# Mutating a minibinder against an Aeromonas GGDEF domain-containing protein

The target was a GGDEF domain-containing protein from Aeromonas.

Target sequence: MTGLVKHGSIKYAALIEFDRMRRSGEHFFIAMIDLNHFKSVNDSYGHAIGDVVIGTIATLLRKRLRRSDKAGRYGGEEFMVVLPKCSAMDAKLLIESILGSFRDIHFSAGQQSFSCTFSTGIACSSTGYADADMMMNASDQRLYKAKRSGRNRVCVNIEGE

Starting minibinder: EFVLVFSEETLKALAQFFVAQGEALRELMLDYLEDMPPEQRERFLELFKKYREERRRRRRRRR

Computed backbone of the complex, before any changes:
């Protein structure tokens, strides 16, 4: 179904980058992305249409990410992106640009048309996480905040939240 | 490296999606094709041509 790296592979990429950050001092970002209302898409239009939506975000990620960036499907409707060597603003702007492109797409299912959005949480390694798992958890917590704040947005909040 | 592998059902849905878009999402379609294995790319193009002709025939009949 999907063409992105498998769940285990993207998690492994995050672990490798965390270790590299510890050795080099070069900070990196993890973005956790979740499609909004994807269960409703599958329920309304079927599995094949849901797969078109998944393939679309996967293709947009591949085209917009640098070769040094990694992206993979983390769950059924979740993606994780590992972004080495960028600023917090650059990471946010990159993901927001992808979101803008994605939400402007009108998907077709027979005579019906619909659009989708996603929500994102971004964590920066400079916050000082004990390990990559804690950093991934932080990105997930920010994703949850993005969802609670209205969805269709990127949360990179690093202060006291 | 990204490689998209789809079921036959999903390839059909994808081809129908791009037929419905006309030229509006041509660049996205080319990006998808770039991400597919060659045999799925060939299958997609077959389906795309088929559905495009079917849509043209339906539009003519409605007139």
């Amino acid at each position: 179904m999907t063409g992105l790296v498998k769940h285990g592979s993207i998690k492994y990429a995050a672990l490798i980058e965390f270790d590299r950050m510890r050795r080099s001092g070069e900070h990196f970002f993890i973005a956790m992305i979740d499609l909004n209302h994807f269960k409703s898409v599958n329920d309304s239009y079927g599995h094949a249409i849901g797969d078109v939506v998944i393939g679309t975000i996967a293709t947009l990620l591949r085209k917009r990410l640098r070769r040094s960036d990694k992206a993979g499907r983390y769950g059924g409707e979740e993606f994780m992106v590992v972004l080495p060597k960028c600023s917090a603003m650059d990471a946010k702007l990159l993901i927001e640009s992808i979101l803008g492109s994605f939400r402007d797409i009108h998907f077709s299912a027979g005579q019906q048309s619909f659009s989708c959005t996603f929500s994102t949480g971004i964590a920066c390694s400079s916050t000082g996480y004990a390990d990559a798992d804690m950093m991934m958890n932080a990105s997930d917590q920010r994703l949850y905040k993005a969802k609670r704040s209205g969805r269709n947005r990127v949360c990179v909040n690093i202060e006291g939240e | 490296e990204f490689v998209l592998v789809f079921s036959e059902e999903t390839l059909k849905a994808l081809a129908q999606f791009f037929v419905a878009q006309g030229e509006a999402l041509r660049e996205l379609m080319l990006d998808y094709l770039e991400d597919m294995p060659p045999e799925q790319r060939e299958r997609f193009l077959e389906l795309f041509k088929k559905y495009r002709e079917e849509r043209r025939r339906r539009r003519r009949r409605r007139r």

All structures and binding outcomes here were computed, and none was measured experimentally.

## 1. L14F

L14F, in the binder's first helix, was predicted to bind more weakly than the starting design, the initial reference. Leu14 had rested against target Val52, whereas the Phe14 candidate could not be placed reliably. The ring may have been too bulky for that spot.

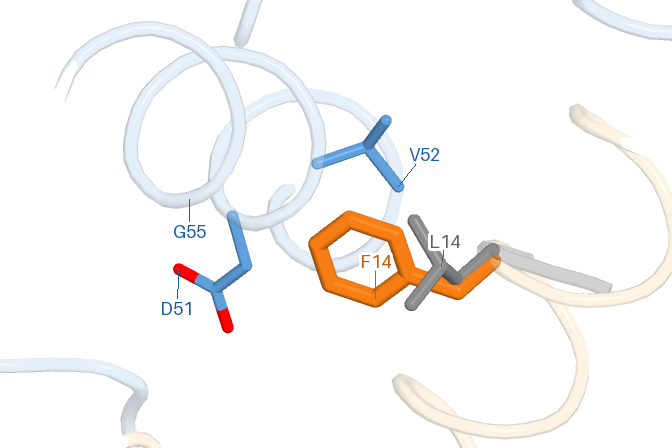
L14F near target Asp51, Val52 and Gly55, with the old side chain gray, the new one orange and target residues blue. The close-ups each come from a single predicted structure, whose polar contacts are dashed; the text follows the consensus of the predictions, so the two can differ.

## 2. F2L

F2L was predicted to be damaging. From the binder's N-terminal loop, Phe2 had touched target Leu4, Leu61, Arg62 and Ala71. No dependable pose emerged with leucine, which perhaps covered that patch less well than a broad ring.

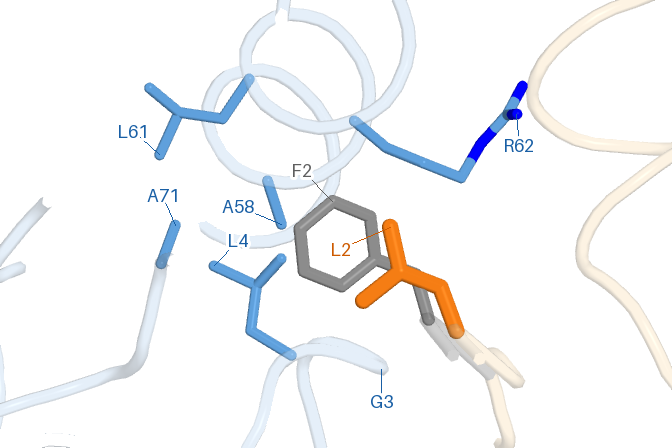
F2L near target Leu4, Leu61, Arg62 and Ala71.

## 3. T10S

The T10S candidate was predicted to bind much more tightly and became the reference. Like threonine, serine at this first-helix position lay against target Asp51 and hydrogen-bonded to it. Binder Leu4, meanwhile, traded contact with target Gly3 for Gly55. Dropping the methyl group may have let the binder settle differently, though the contacts did not explain so large a gain.

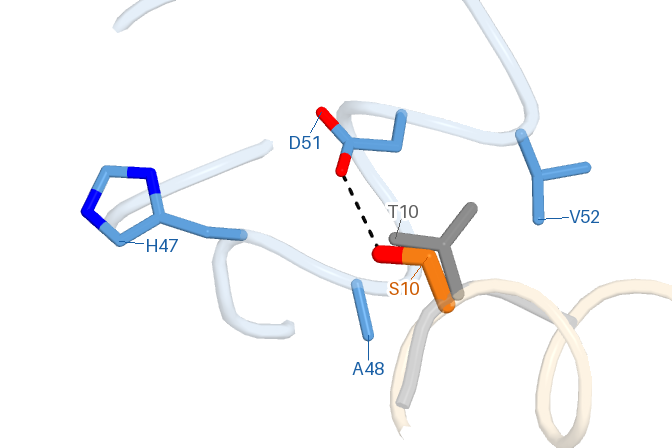
T10S near target Ala48, Asp51 and Val52.

## 4. E9D

E9D was predicted to be tolerated, with no real change, and was not kept. Both glutamate and the shorter aspartate only grazed target Ala48 from the first helix, so side-chain length apparently mattered little between the two acids.

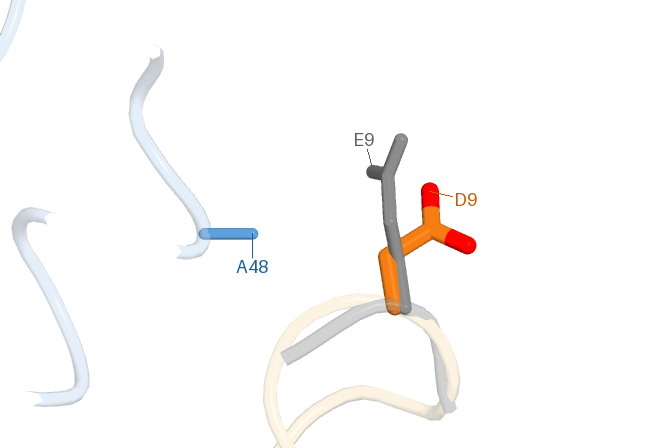
E9D beside target Ala48.

## 5. F17Y

The prediction for F17Y was much weaker binding. Phe17, on the first helix, had nestled against target Val52, Ile105 and Phe107, while the tyrosine candidate's placement was uncertain. An added hydroxyl may have been hard to accommodate among these nonpolar residues.

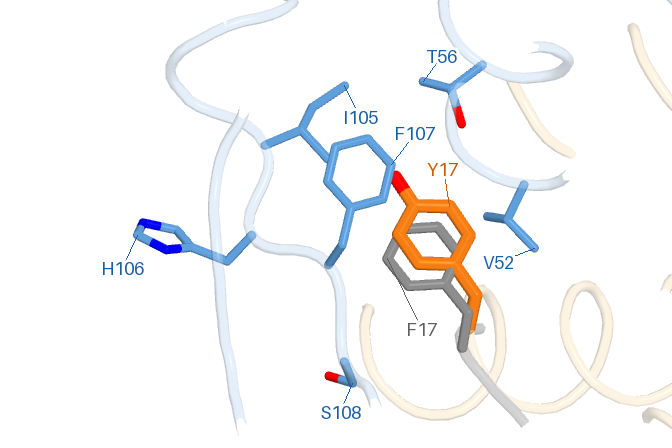
F17Y near target Val52, Ile105 and Phe107.

## 6. F17V

F17V was predicted to be severely damaging. Valine kept target Phe107 but lost Val52 and Ile105. Binder Gln21 and Leu25 gained contacts with target His106 and Ile105, respectively, while binder Leu4 lost one with target Leu4. Valine was probably too small to bridge the patch.

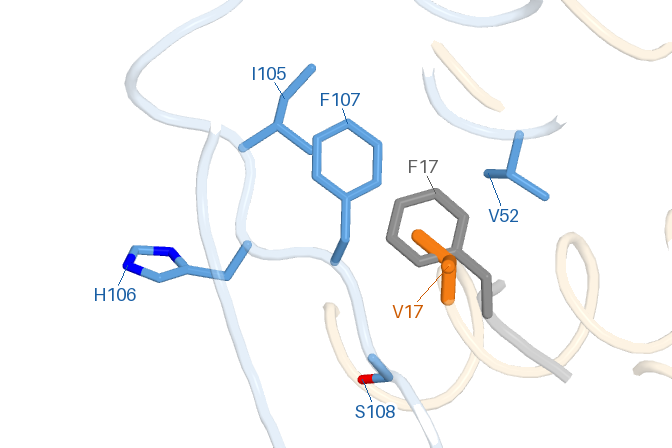
F17V near target Val52, Ile105, His106 and Phe107.

## 7. F2Q

With F2Q, the binder was predicted to bind far more weakly. In the reference, Phe2 touched target Leu4, Val5, Ala58, Arg62 and Ala71; glutamine yielded no trustworthy pose. Taken with leucine's smaller setback, this suggested that both ring shape and nonpolar character mattered here.

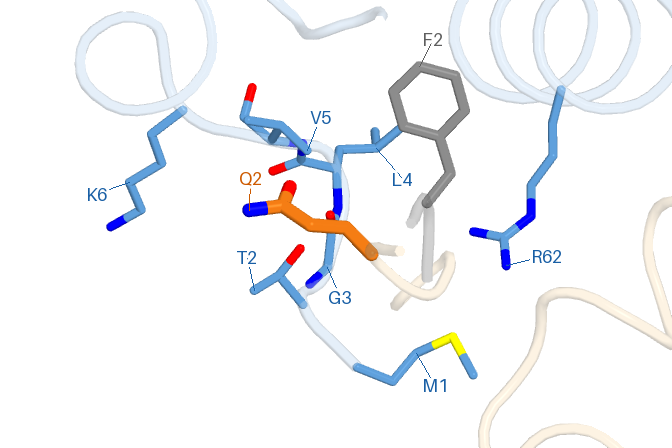
F2Q laid onto the earlier design's pose, near target Leu4, Val5 and Arg62.

## 8. Y32M

Y32M, in the second helix, was predicted to be advantageous and joined T10S in the reference. Tyr32 had hydrogen-bonded to the backbone of target Val52 and Thr56, and to the Thr56 side chain. Methionine gave up those bonds but still lay against Gly55, Thr56 and Thr59. Contacts from binder Leu4 to target Leu4 and from binder Phe17 to target Ile105 also disappeared. A flexible side chain may have fitted this helical surface well enough to outweigh the losses.

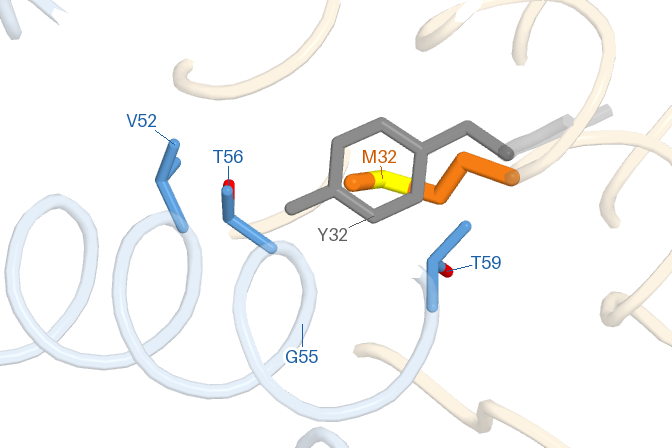
Y32M near target Val52, Gly55, Thr56 and Thr59.

## 9. L4N

Much weaker binding was predicted for L4N. Leu4, on the binder's short strand, had covered target Gly3 and Gly55. Asparagine instead hydrogen-bonded to target Thr59, and binder Phe6 picked up Gly55. The new bond apparently could not replace leucine's nonpolar cover over the exposed glycine backbones.

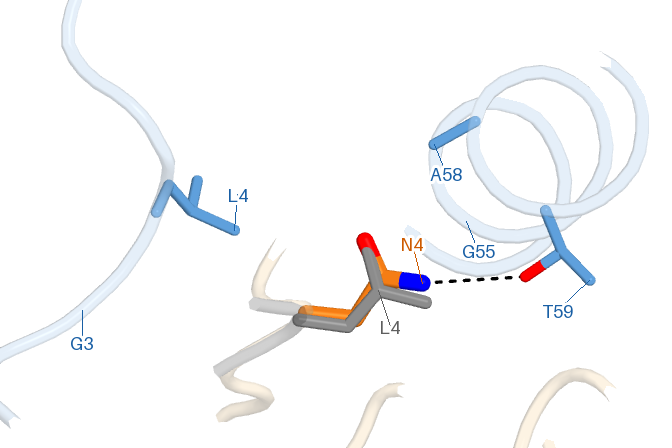
L4N near target Gly3, Gly55 and Thr59.

## 10. V5H

V5H was predicted to be tolerated, leaving the reference unchanged. Val5, also on the strand, had formed a backbone-to-backbone hydrogen bond with target Gly3, and histidine formed one with Thr2 instead. Such pairing uses main-chain atoms, which may explain why the side chain mattered little.

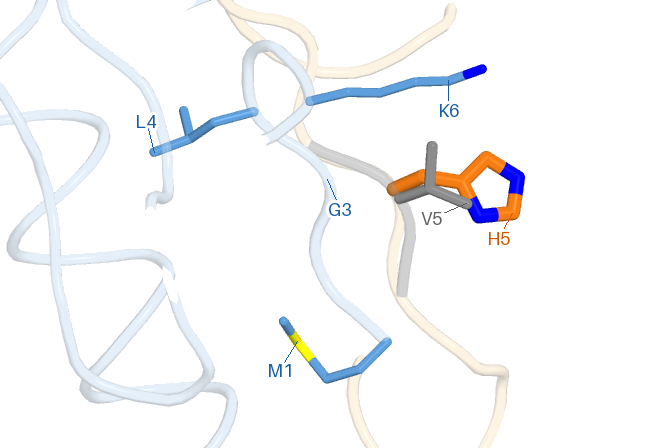
V5H near target Met1, Gly3 and Leu4.

## 11. M32F

The M32F candidate was predicted to bind far more weakly. Phenylalanine touched the same target residues as methionine: Gly55, Thr56 and Thr59. Binder Phe17 regained target Ile105, but binder Leu4 lost target Gly55. Since methionine had outperformed both tyrosine and phenylalanine, a rigid ring probably sat less comfortably here.

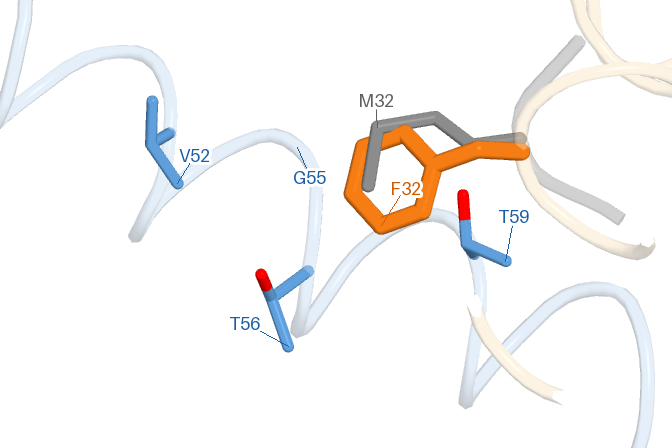
M32F near target Gly55, Thr56 and Thr59.

## 12. E1K

Predicted binding was essentially unchanged by E1K, which was not adopted. Either residue at the binder's N-terminus merely brushed target Val5, so the reversed charge seemed to have little to act on.

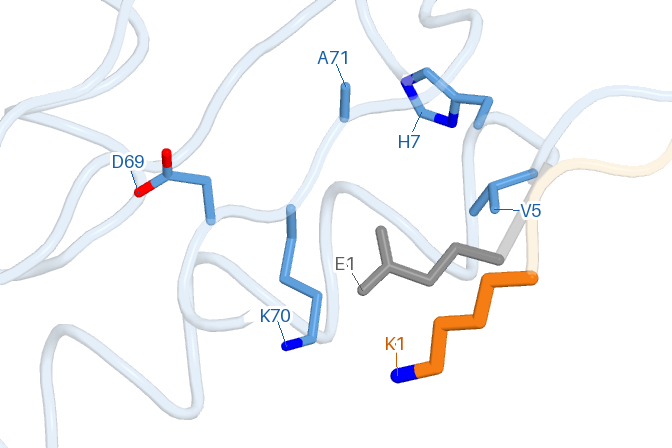
E1K near target Val5, Asp69 and Lys70.

## 13. S7K

S7K was predicted to be tolerated without benefit, so the reference stood. Ser7, in the loop before the first helix, had scarcely reached target Thr2. The longer lysine lay against target Met1, but this contact at the chain's end apparently added little.

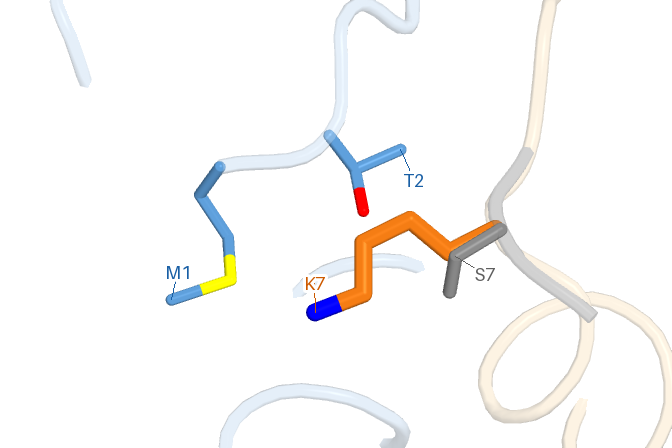
S7K beside target Met1 and Thr2.

## 14. E9L

The E9L candidate was predicted to bind more weakly. Leucine made fuller contact with target Ala48 than glutamate had, so the contacts did not account for the loss. Given the neutral result with aspartate, this peripheral position may have preferred an acidic or polar residue.

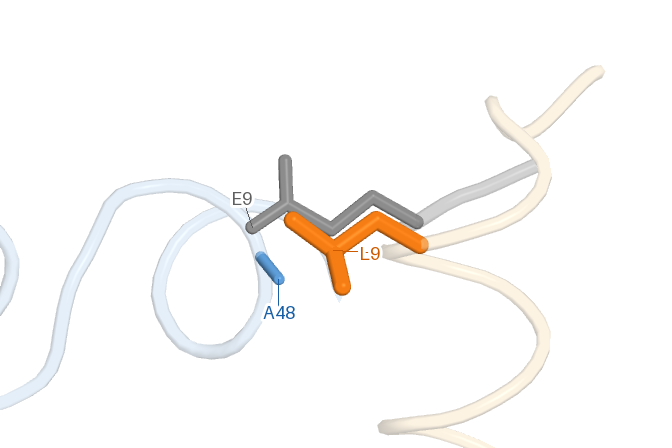
E9L beside target Ala48.

## 15. F17L

F17L was predicted to be highly damaging. Phe17 had spanned target Val52 and Phe107, whereas leucine touched Phe107 and Ser108. Binder Leu28 gained target Thr56, and binder Ser10 lost its packing against target Asp51. Like valine, leucine no longer reached Val52, suggesting that hydrophobicity without the ring's reach was insufficient.

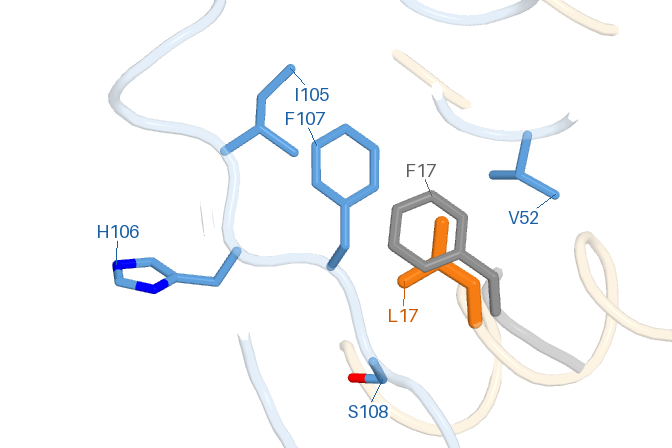
F17L near target Val52, Phe107 and Ser108.

## 16. F6W

F6W was predicted to bind more tightly and was carried forward. Phe6, in the loop after the binder's strand, had touched only target Asp51. Tryptophan kept that contact and added Met1, Val52 and Gly55. Its larger ring probably filled spare room between the target's N-terminus and helix.

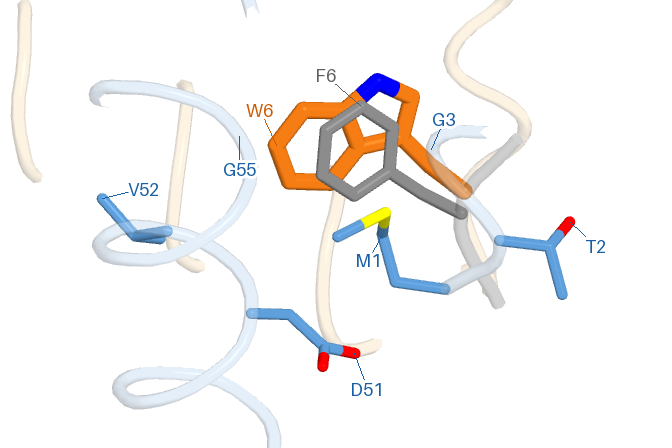
F6W near target Met1, Asp51, Val52 and Gly55.

## The final design

The best design, T10S/Y32M/F6W, had a confidently modelled interface and was predicted to bind much more tightly than the starting minibinder.

Final sequence: EFVLVWSEESLKALAQFFVAQGEALRELMLDMLEDMPPEQRERFLELFKKYREERRRRRRRRR

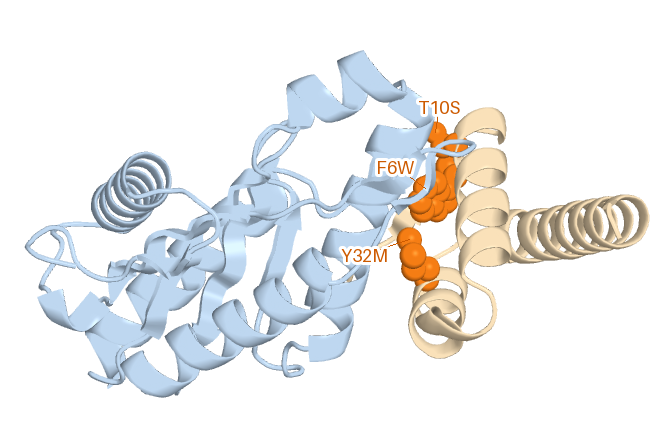
The whole final complex, with the target pale blue, the binder pale orange and the side chains that differ from the start as orange spheres.

## What the predictions favored

The predictions favored close, mostly nonpolar coverage of the target helix running from Ala48 to Lys63. On the binder, that meant phenylalanine at position 2 against target Ala58 and Arg62, leucine at 4 over Gly3 and Gly55, tryptophan at 6 across Met1 and the helix, and leucine at 14 against Val52. Position 17 did best with phenylalanine bridging target Val52, Ile105 and Phe107, and position 32 with flexible methionine over Gly55, Thr56 and Thr59.

Among polar contacts, a small serine at binder position 10 was favored for the hydrogen bond to target Asp51. The final model also held salt bridges from binder Asp31 to target Lys63 and from binder Glu34 and Asp35 to target Arg62, plus a hydrogen bond from binder Gln21 to the target's His106 backbone, although none of these binder residues was varied.

Binder positions 1, 5 and 7 tolerated the mutations tried, and position 9 accepted either acid. The predictions argued against replacing Phe2 or Phe17 with smaller or more polar residues, and against asparagine at 4, leucine at 9 and aromatic rings at 14 or 32. Extra contacts or hydrogen bonds alone did not ensure tighter predicted binding; the fit of each side chain appeared to matter more.